User: How does this nanobody sit on its target, the UPF0251 protein G0Q07_10845 from Bacteroidota?

Target: MPRRKRNRRIQVPPVIKGMSVYGVRGRKTNEVILHLEEYEAIRLLDYQNLTQEEAAVFMDVSRPTLTRIYEEARNKVATAFVEGRDLIFRGGDIYFDKNWFKCNSCKASFSDYSENKEKCPVCNSEDLISLNDYYMDK

Starting design: EVQLVESGGGLVQPGGSLTLSCAASGFTFSTYPMAWYRQAPGKKRELVAIVAPAGIANYMDSVKGRFTISRDNAKNSVYLQMNSLRAEDTAVYYCAAGRPKGSGMDYWGQGTLVTVSS

Modelled complex:
């Protein structure tokens, strides 16, 4: 299947679904949805210290597109932080490399570039699903 | 004084393997992302692989499945295992360490030459 128009490449999936706040008094939480490409931009730029040019290559986008994704991501994180709102990692126009899998037995996500070898490296189970299919099924 | 010292470069035939090592000193290694860059003659230096303090790594597409970056925080060392080497992997390989203060890497080694030739 050819790459979807405007789909952004995610190098490494998040290991968590979001972050919950505590210590907020007498209020409800309107969650902030951080799209997966917004999470990825923060991970590449702020956690791995890549340049915007390098991160854009990893995400298969133009540098101006990366800049817009990153600015939105920072705004959303700041909003959640300042206003005390839960941050949920969900959605976006994204794809993973075909070599990413999820193990149904031990719940690990991993990439496998080996020819003809598709066993979980953690528990050796063969019960795997492609990560793209996993995120399509939610 | 911060130092990054690469070793392990050499001449190898296509399909061969090499392991590069980088010994770090003069900074708190365990808190820095560490990277390998390479520069082929007449080309710009390019990121090959990067590994976060906790071990999460990213690779350029041309090396995925062939190269593995790893780190040993107890030995202040980062490694690049290069398998299935190709002529286009010929370059000077640089170890780098980065803390954000804008963009790019703060510290660089002097480089080690890898030549892949038949």
């Amino acid at each position: 299947m050819p790459r979807r128009k405007r789909n952004r490449r995610i190098q490494v999936p998040p290991v968590i679904k979001g972050m919950s706040v505590y210590g907020v008094r007498g209020r409800k939480t309107n969650e902030v949805i951080l799209h997966l490409e917004e999470y990825e931009a923060i991970r590449l730029l702020d956690y791995q210290n890549l340049t915007q040019e390098e991160a854009a290559v990893f995400m298969d986008v133009s540098r101006p597109t990366l800049t817009r994704i990153y600015e939105e991501a920072r705004n959303k994180v700041a909003t959640a932080f300042v206003e005390g709102r839960d941050l949920i990692f969900r959605g976006g126009d994204i794809y993973f490399d075909k070599n990413w899998f999820k193990c149904n037995s031990c719940k690990a996500s991993f990439s496998d570039y080996s020819e003809n070898k598709e066993k979980c490296p953690v528990c050796n189970s063969e019960d795997l699903i492609s990560l793209n299919d996993y995120y399509m099924d939610k | 004084e911060v130092q990054l010292v690469e070793s392990g470069g050499g001449l190898v035939q296509p399909g061969g393997s090499l392991t590069l090592s980088c010994a770090a000193s003069g900074f708190t290694f365990s808190t820095y992302p560490m990277a390998w860059y390479r520069q082929a003659p007449g080309k710009k230096r390019e990121l090959v692989a990067i590994v976060a303090p906790a071990g999460i790594a990213n690779y350029m597409d041309s090396v995925k499945g062939r190269f593995t970056i790893s780190r040993d925080n107890a030995k202040n060392s980062v490694y690049l295992q290069m398998n299935s080497l190709r002529a286009e992997d010929t370059a000077v390989y640089y170890c780098a360490a980065g803390r954000p203060k804008g963009s790019g890497m703060d510290y660089w080694g002097q480089g080690t030459l890898v030549t892949v030739s038949s």

Reply: Every structure and effect on binding here is a model's prediction, with no assay behind it. Numbering runs sequentially along each chain, not by an antibody scheme.

The binder's Pro33 in CDR1 and Ile50, Ala52 and Ile56 in CDR2 gather around the target stretch from Tyr47 to Leu50, where a helix ends. Binder Asn58 hydrogen-bonds to target Arg43. From the framework, Tyr37 hydrogen-bonds to target Glu54, Leu47 rests on target Phe58, and Asp61 and Lys64 form salt bridges with target Arg9 and Asp97, respectively.

User: What does serine in place of both Asn58 and Asp106 do?

Reply: Predicted affinity stays about level, so the start remains the running best. Serine, also small and polar, keeps the asparagine's hydrogen bond to target Arg43 and its contact with target Phe58. Position 106 in CDR3 has no lasting contact either way.

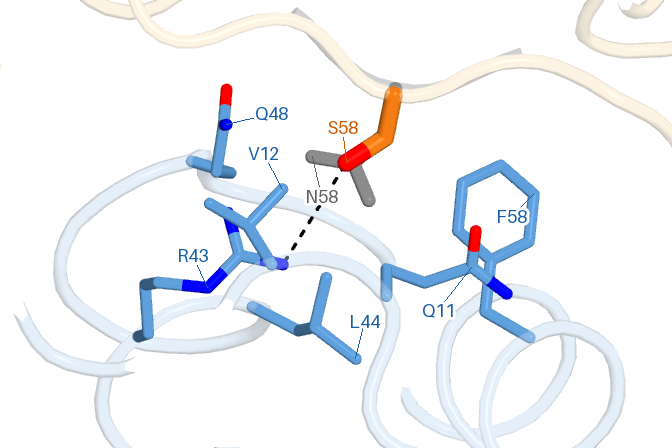
Serine (new, orange) in place of Asn58 (old, gray), with target residues in blue, including Arg43 and Phe58. Only one of the repeated predictions is pictured each time, with dashes for its possible hydrogen bonds; the discussion ignores those that don't recur across predictions.

User: And serine in place of Ile56, with tyrosine in place of Pro100?

Reply: The design is predicted to bind about as tightly as the running best. Position 56 loses its packing against target Val12 and its backbone hydrogen bond to target Gln48, while Tyr100 in CDR3 lies against target Asn49 and hydrogen-bonds to it. Loss and gain may cancel.

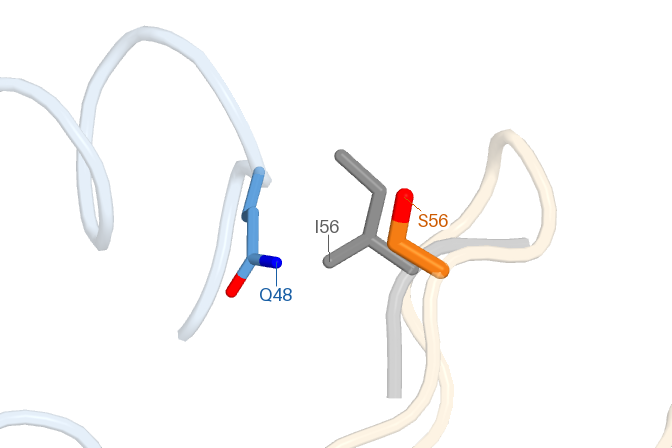
Serine in place of Ile56 near target Gln48, with the old binder laid onto the new pose.

User: What about glycine in place of Ala54 and threonine in place of Arg99?

Reply: Predicted affinity rises sharply, and this becomes the running best. In CDR3, Arg99 only grazes target Asn49, whereas Thr99 hydrogen-bonds to it through the backbone. Binder Met60 also gains contact with target Phe58, while position 54 in CDR2 just brushes target Tyr47 before and after. Smaller residues may let the loops settle, but this design cannot divide the credit.

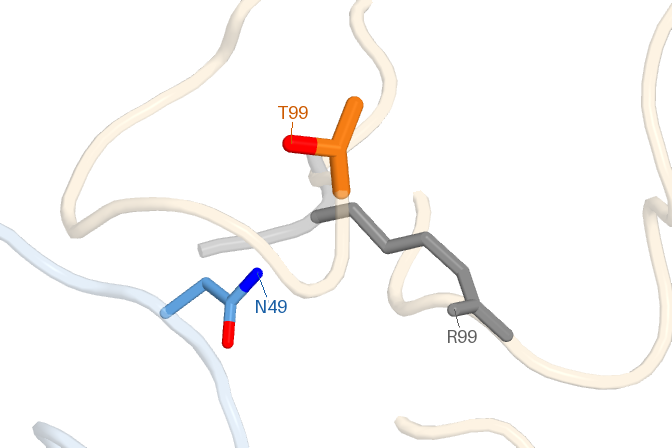
Threonine in place of Arg99, with target Asn49.

User: Glycine in place of Ala52?

Reply: It is predicted to bind more tightly, so Gly52 joins Gly54 and Thr99 in the running best. The alanine presses on target Tyr47, while glycine only skims Tyr47 and Gln48, and the Met60 contact goes. However, the backbone of binder Gly54 now hydrogen-bonds to Tyr47. Removing a methyl group may let CDR2 fit better around that ring.

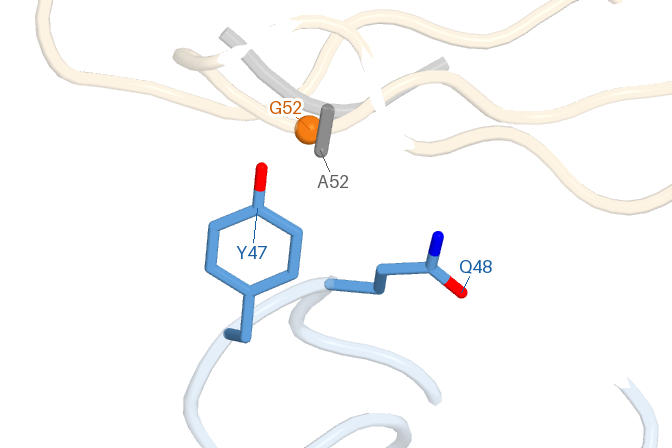
Glycine in place of Ala52, with target Tyr47 and Gln48.

User: How about glycine in place of Ile50, with arginine in place of Thr99?

Reply: That is a far poorer predicted binder. Glycine has no side chain to replace the isoleucine's packing on target Gln48 and Leu50. The backbone at 99 bonds to target Gln11 instead of Asn49, and the nanobody sits differently. Either mutation could be responsible.

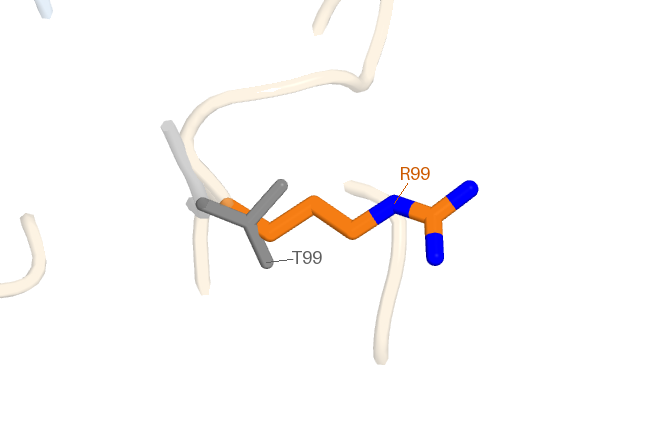
Arginine in place of Thr99, with the old binder laid onto the new pose and no target residue close enough to draw.

User: Threonine in place of Ile56 and leucine in place of Ser103?

Reply: By the model, this design is much less likely to bind. In the running best, Ile56 lies against target Val12 and Tyr47 and makes a backbone hydrogen bond to Gln48, while Ser103 in CDR3 lightly touches target Asn49, Leu50 and Thr51. The variant cannot be placed reliably, so there are no new contacts to explain the drop.

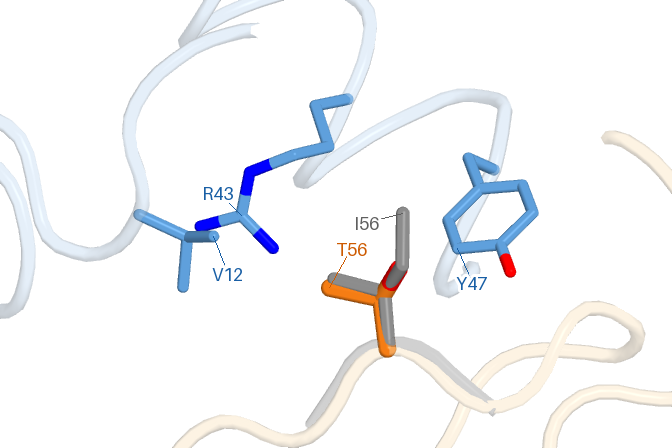
Threonine in place of Ile56, laid onto the earlier pose, with target Val12, Arg43 and Tyr47.

User: What happens with arginine in place of Pro53 and methionine in place of Asn58?

Reply: Predicted affinity falls steeply. Arg53 in CDR2 keeps the proline's contact with target Tyr47 and adds a hydrogen bond to its backbone. Met58 rests against target Gln11, Leu44 and Phe58 but lacks the asparagine's hydrogen bonds to Arg43 and Gln48, and binder Ile50 comes off target Leu50. Those losses may matter, as may losing the proline's rigidity.

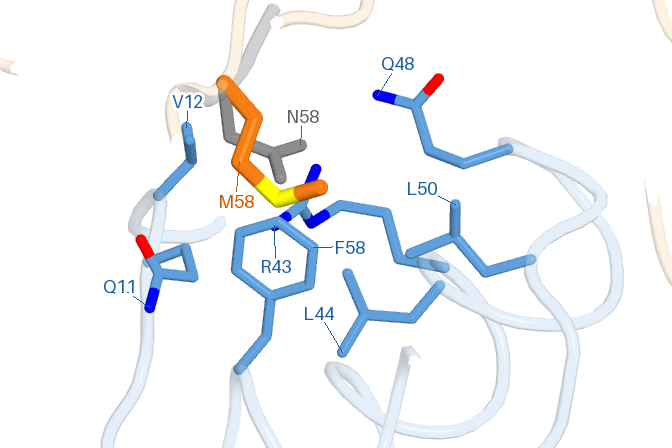
Methionine in place of Asn58, with target residues including Gln11, Arg43, Leu44, Gln48 and Phe58.

User: And lysine in place of Gly54, with asparagine in place of Gly98?

Reply: The pair is expected to hurt badly. Lys54 leans on target Tyr47 without the glycine's backbone hydrogen bond. Position 98 in CDR3 goes from grazing target Asn49 to bonding with target Glu54. The pose shifts: binder Pro33 and Ile50 leave Gln48, Pro53 leaves Tyr47, and Ile50 moves onto target Glu54 and Phe58. The added side chains may push the loops out of their seat.

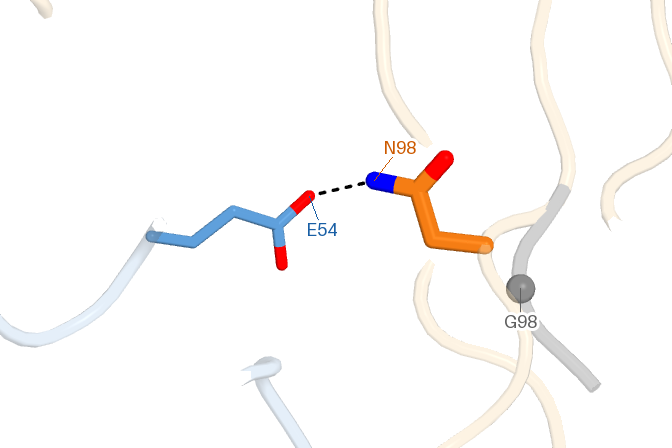
Asparagine in place of Gly98 near target Glu54, with the old binder laid onto the new pose.

User: Tyrosine in place of Ser103?

Reply: It is predicted to bind far more weakly. The serine's light touch on the target loop gives way to no dependable pose at all. A large ring may be hard to accommodate there, though no contacts confirm it.

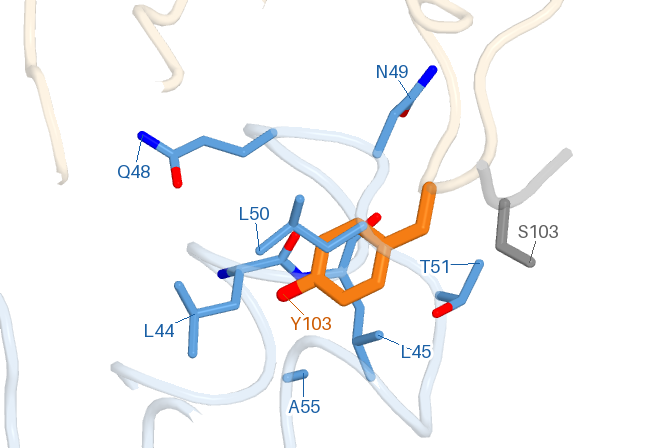
Tyrosine in place of Ser103, laid onto the earlier pose, with target residues including Asn49, Leu50 and Thr51.

User: What does serine in place of Gly54 do?

Reply: Predicted affinity falls. The backbone hydrogen bond to target Tyr47 disappears, leaving only a glancing contact. Glycine can adopt backbone angles that other residues resist, and this bond may depend on them.

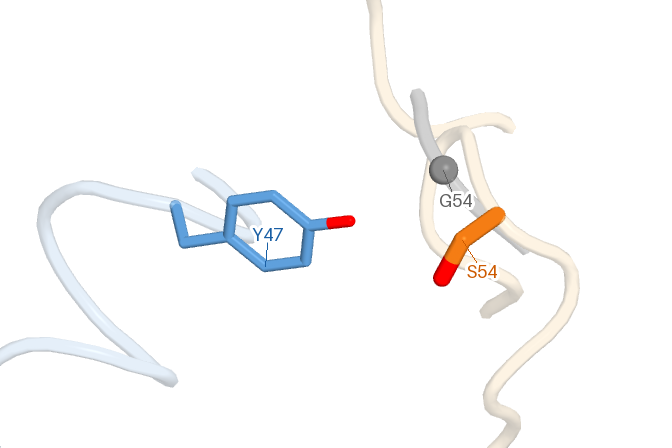
Serine in place of Gly54, with target Tyr47.

User: Isoleucine in place of Asn58, with histidine in place of Tyr59?

Reply: Predicted binding is essentially unchanged, and the running best stays. Ile58 contacts target Gln11 and Phe58 without the hydrogen bonds to Arg43 and Gln48, while position 59 hardly reaches the target either way. Those bonds therefore look dispensable, which suggests the earlier drop owes more to Arg53 or to methionine's shape.

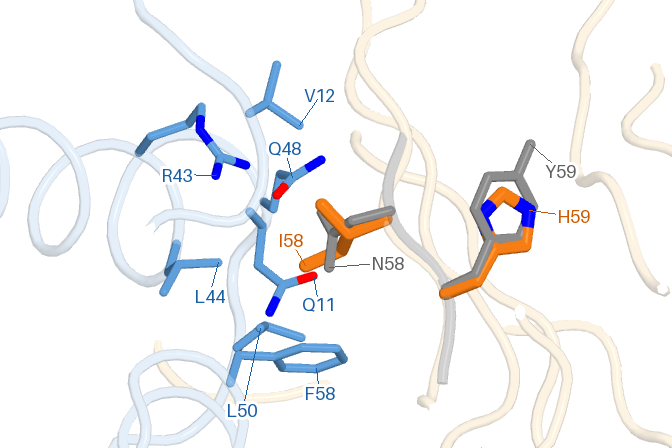
Isoleucine in place of Asn58 and histidine in place of Tyr59, with target residues including Gln11, Arg43, Gln48 and Phe58.

User: What about glycine in place of Ile50 alone?

Reply: This is a poorer predicted binder. Packing on target Gln48 and Leu50 is lost, and the nanobody takes another pose, with Gly50 just brushing target Val57. The hydrophobic side chain seems to anchor the interface. The fall is smaller than with Arg99 added, suggesting that Thr99 matters too.

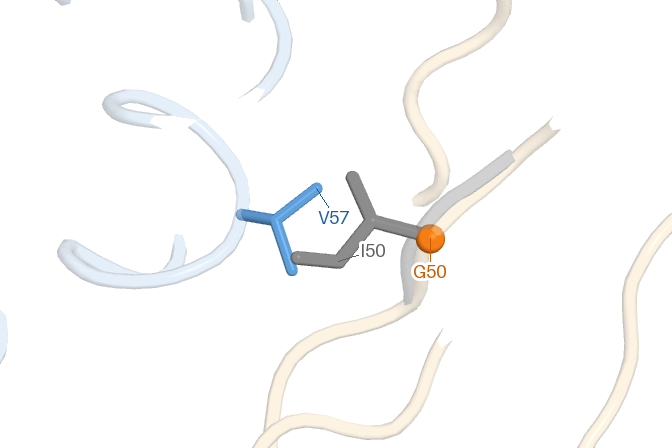
Glycine in place of Ile50 near target Val57, with the old binder laid onto the new pose.

User: Histidine in place of Ser103?

Reply: It is expected neither to help nor to hurt, and is not kept. Where serine only skims the surface, histidine hydrogen-bonds to the backbone of target Leu45 and nestles against Leu45 and Tyr70. A ring can fit here, then, perhaps because this one is smaller than tyrosine's and finds a polar partner.

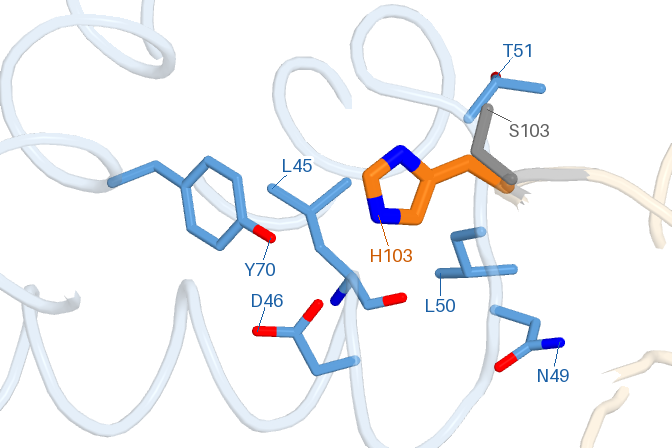
Histidine in place of Ser103, with target residues including Leu45 and Tyr70.

User: And serine in place of Gly52?

Reply: The design is predicted to bind more weakly. Ser52 presses on target Tyr47, which glycine scarcely touches, and binder Ile56 loses its contact with that residue. Added packing by binder Tyr37 on target Glu54 and Met60 on target Phe58 does not compensate. As with alanine, even a small side chain seems to get in the way.

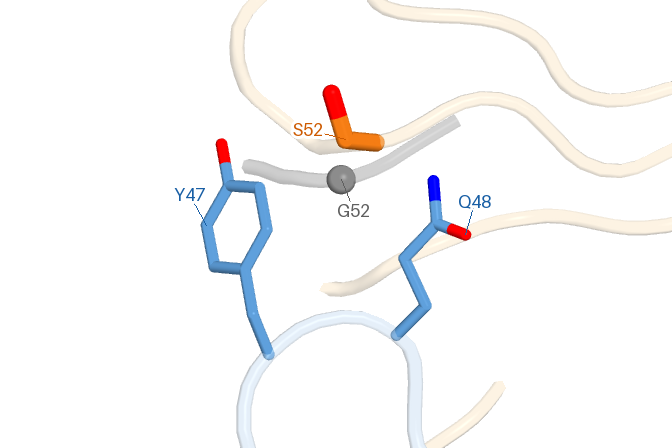
Serine in place of Gly52, with target Tyr47 and Gln48.

User: Valine in place of Pro33, with threonine in place of Ala57?

Reply: Predicted affinity holds roughly steady, so neither is carried forward. Position 33 moves from target Gln48 and Asn49 to Leu50 and Thr51, while 57 in CDR2 stays marginal. In the shifted pose, binder Tyr37, Leu47 and Ile50 gain packing on target Glu54, but Ile50 leaves Gln48, and Pro53 and Gly54 lose their hold on Tyr47. The exchange appears about even.

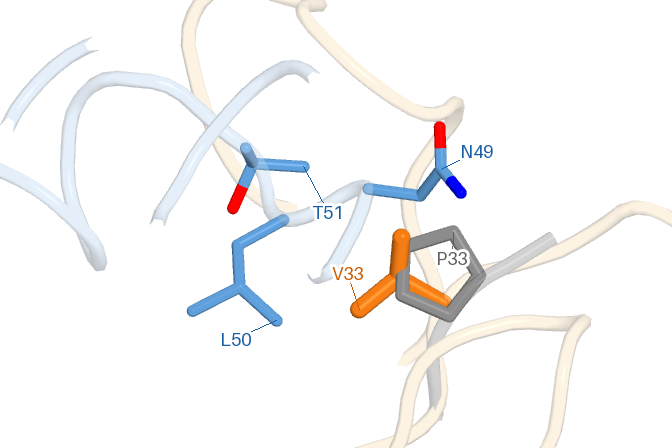
Valine in place of Pro33 near target Asn49, Leu50 and Thr51, with the old binder laid onto the new pose.

User: Which design is best overall?

Reply: The one with glycine in place of Ala52 and Ala54, and threonine in place of Arg99. It is a far better predicted binder than the start, with an interface modelled at moderate confidence.

Its sequence: EVQLVESGGGLVQPGGSLTLSCAASGFTFSTYPMAWYRQAPGKKRELVAIVGPGGIANYMDSVKGRFTISRDNAKNSVYLQMNSLRAEDTAVYYCAAGTPKGSGMDYWGQGTLVTVSS

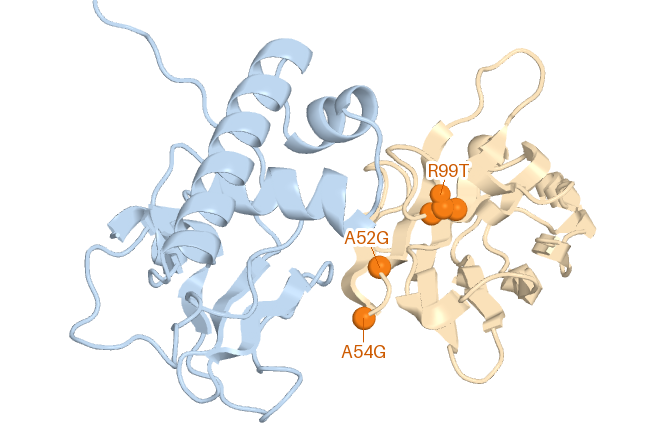
The whole final complex, target pale blue and binder pale orange, with side chains that differ from the start as orange spheres.

User: What does this target want from a binder?

Reply: The predictions favor a close fit around target Tyr47, Gln48, Asn49 and Leu50. On the binder, that means hydrophobic bulk at 50 and glycine at 52 and 54, with Pro33, Pro53 and Ile56 packing alongside, though those three are never varied alone. In CDR3, threonine seems preferable to arginine at 99: its backbone and that of Gly104 hydrogen-bond to target Asn49, and Met105 rests against it. Framework Tyr37, Leu47, Asp61 and Lys64 add hydrogen bonds, packing and salt bridges.

Binder position 58 appears to accept asparagine, serine or isoleucine, and 103 serine or histidine. The predictions argue against stripping the side chain from 50, adding one at 52 or 54, or putting tyrosine at 103. They also disfavor Thr56 with Leu103, Arg53 with Met58, and Lys54 with Asn98. Around target Tyr47, they favor leaving the loop room over adding contacts.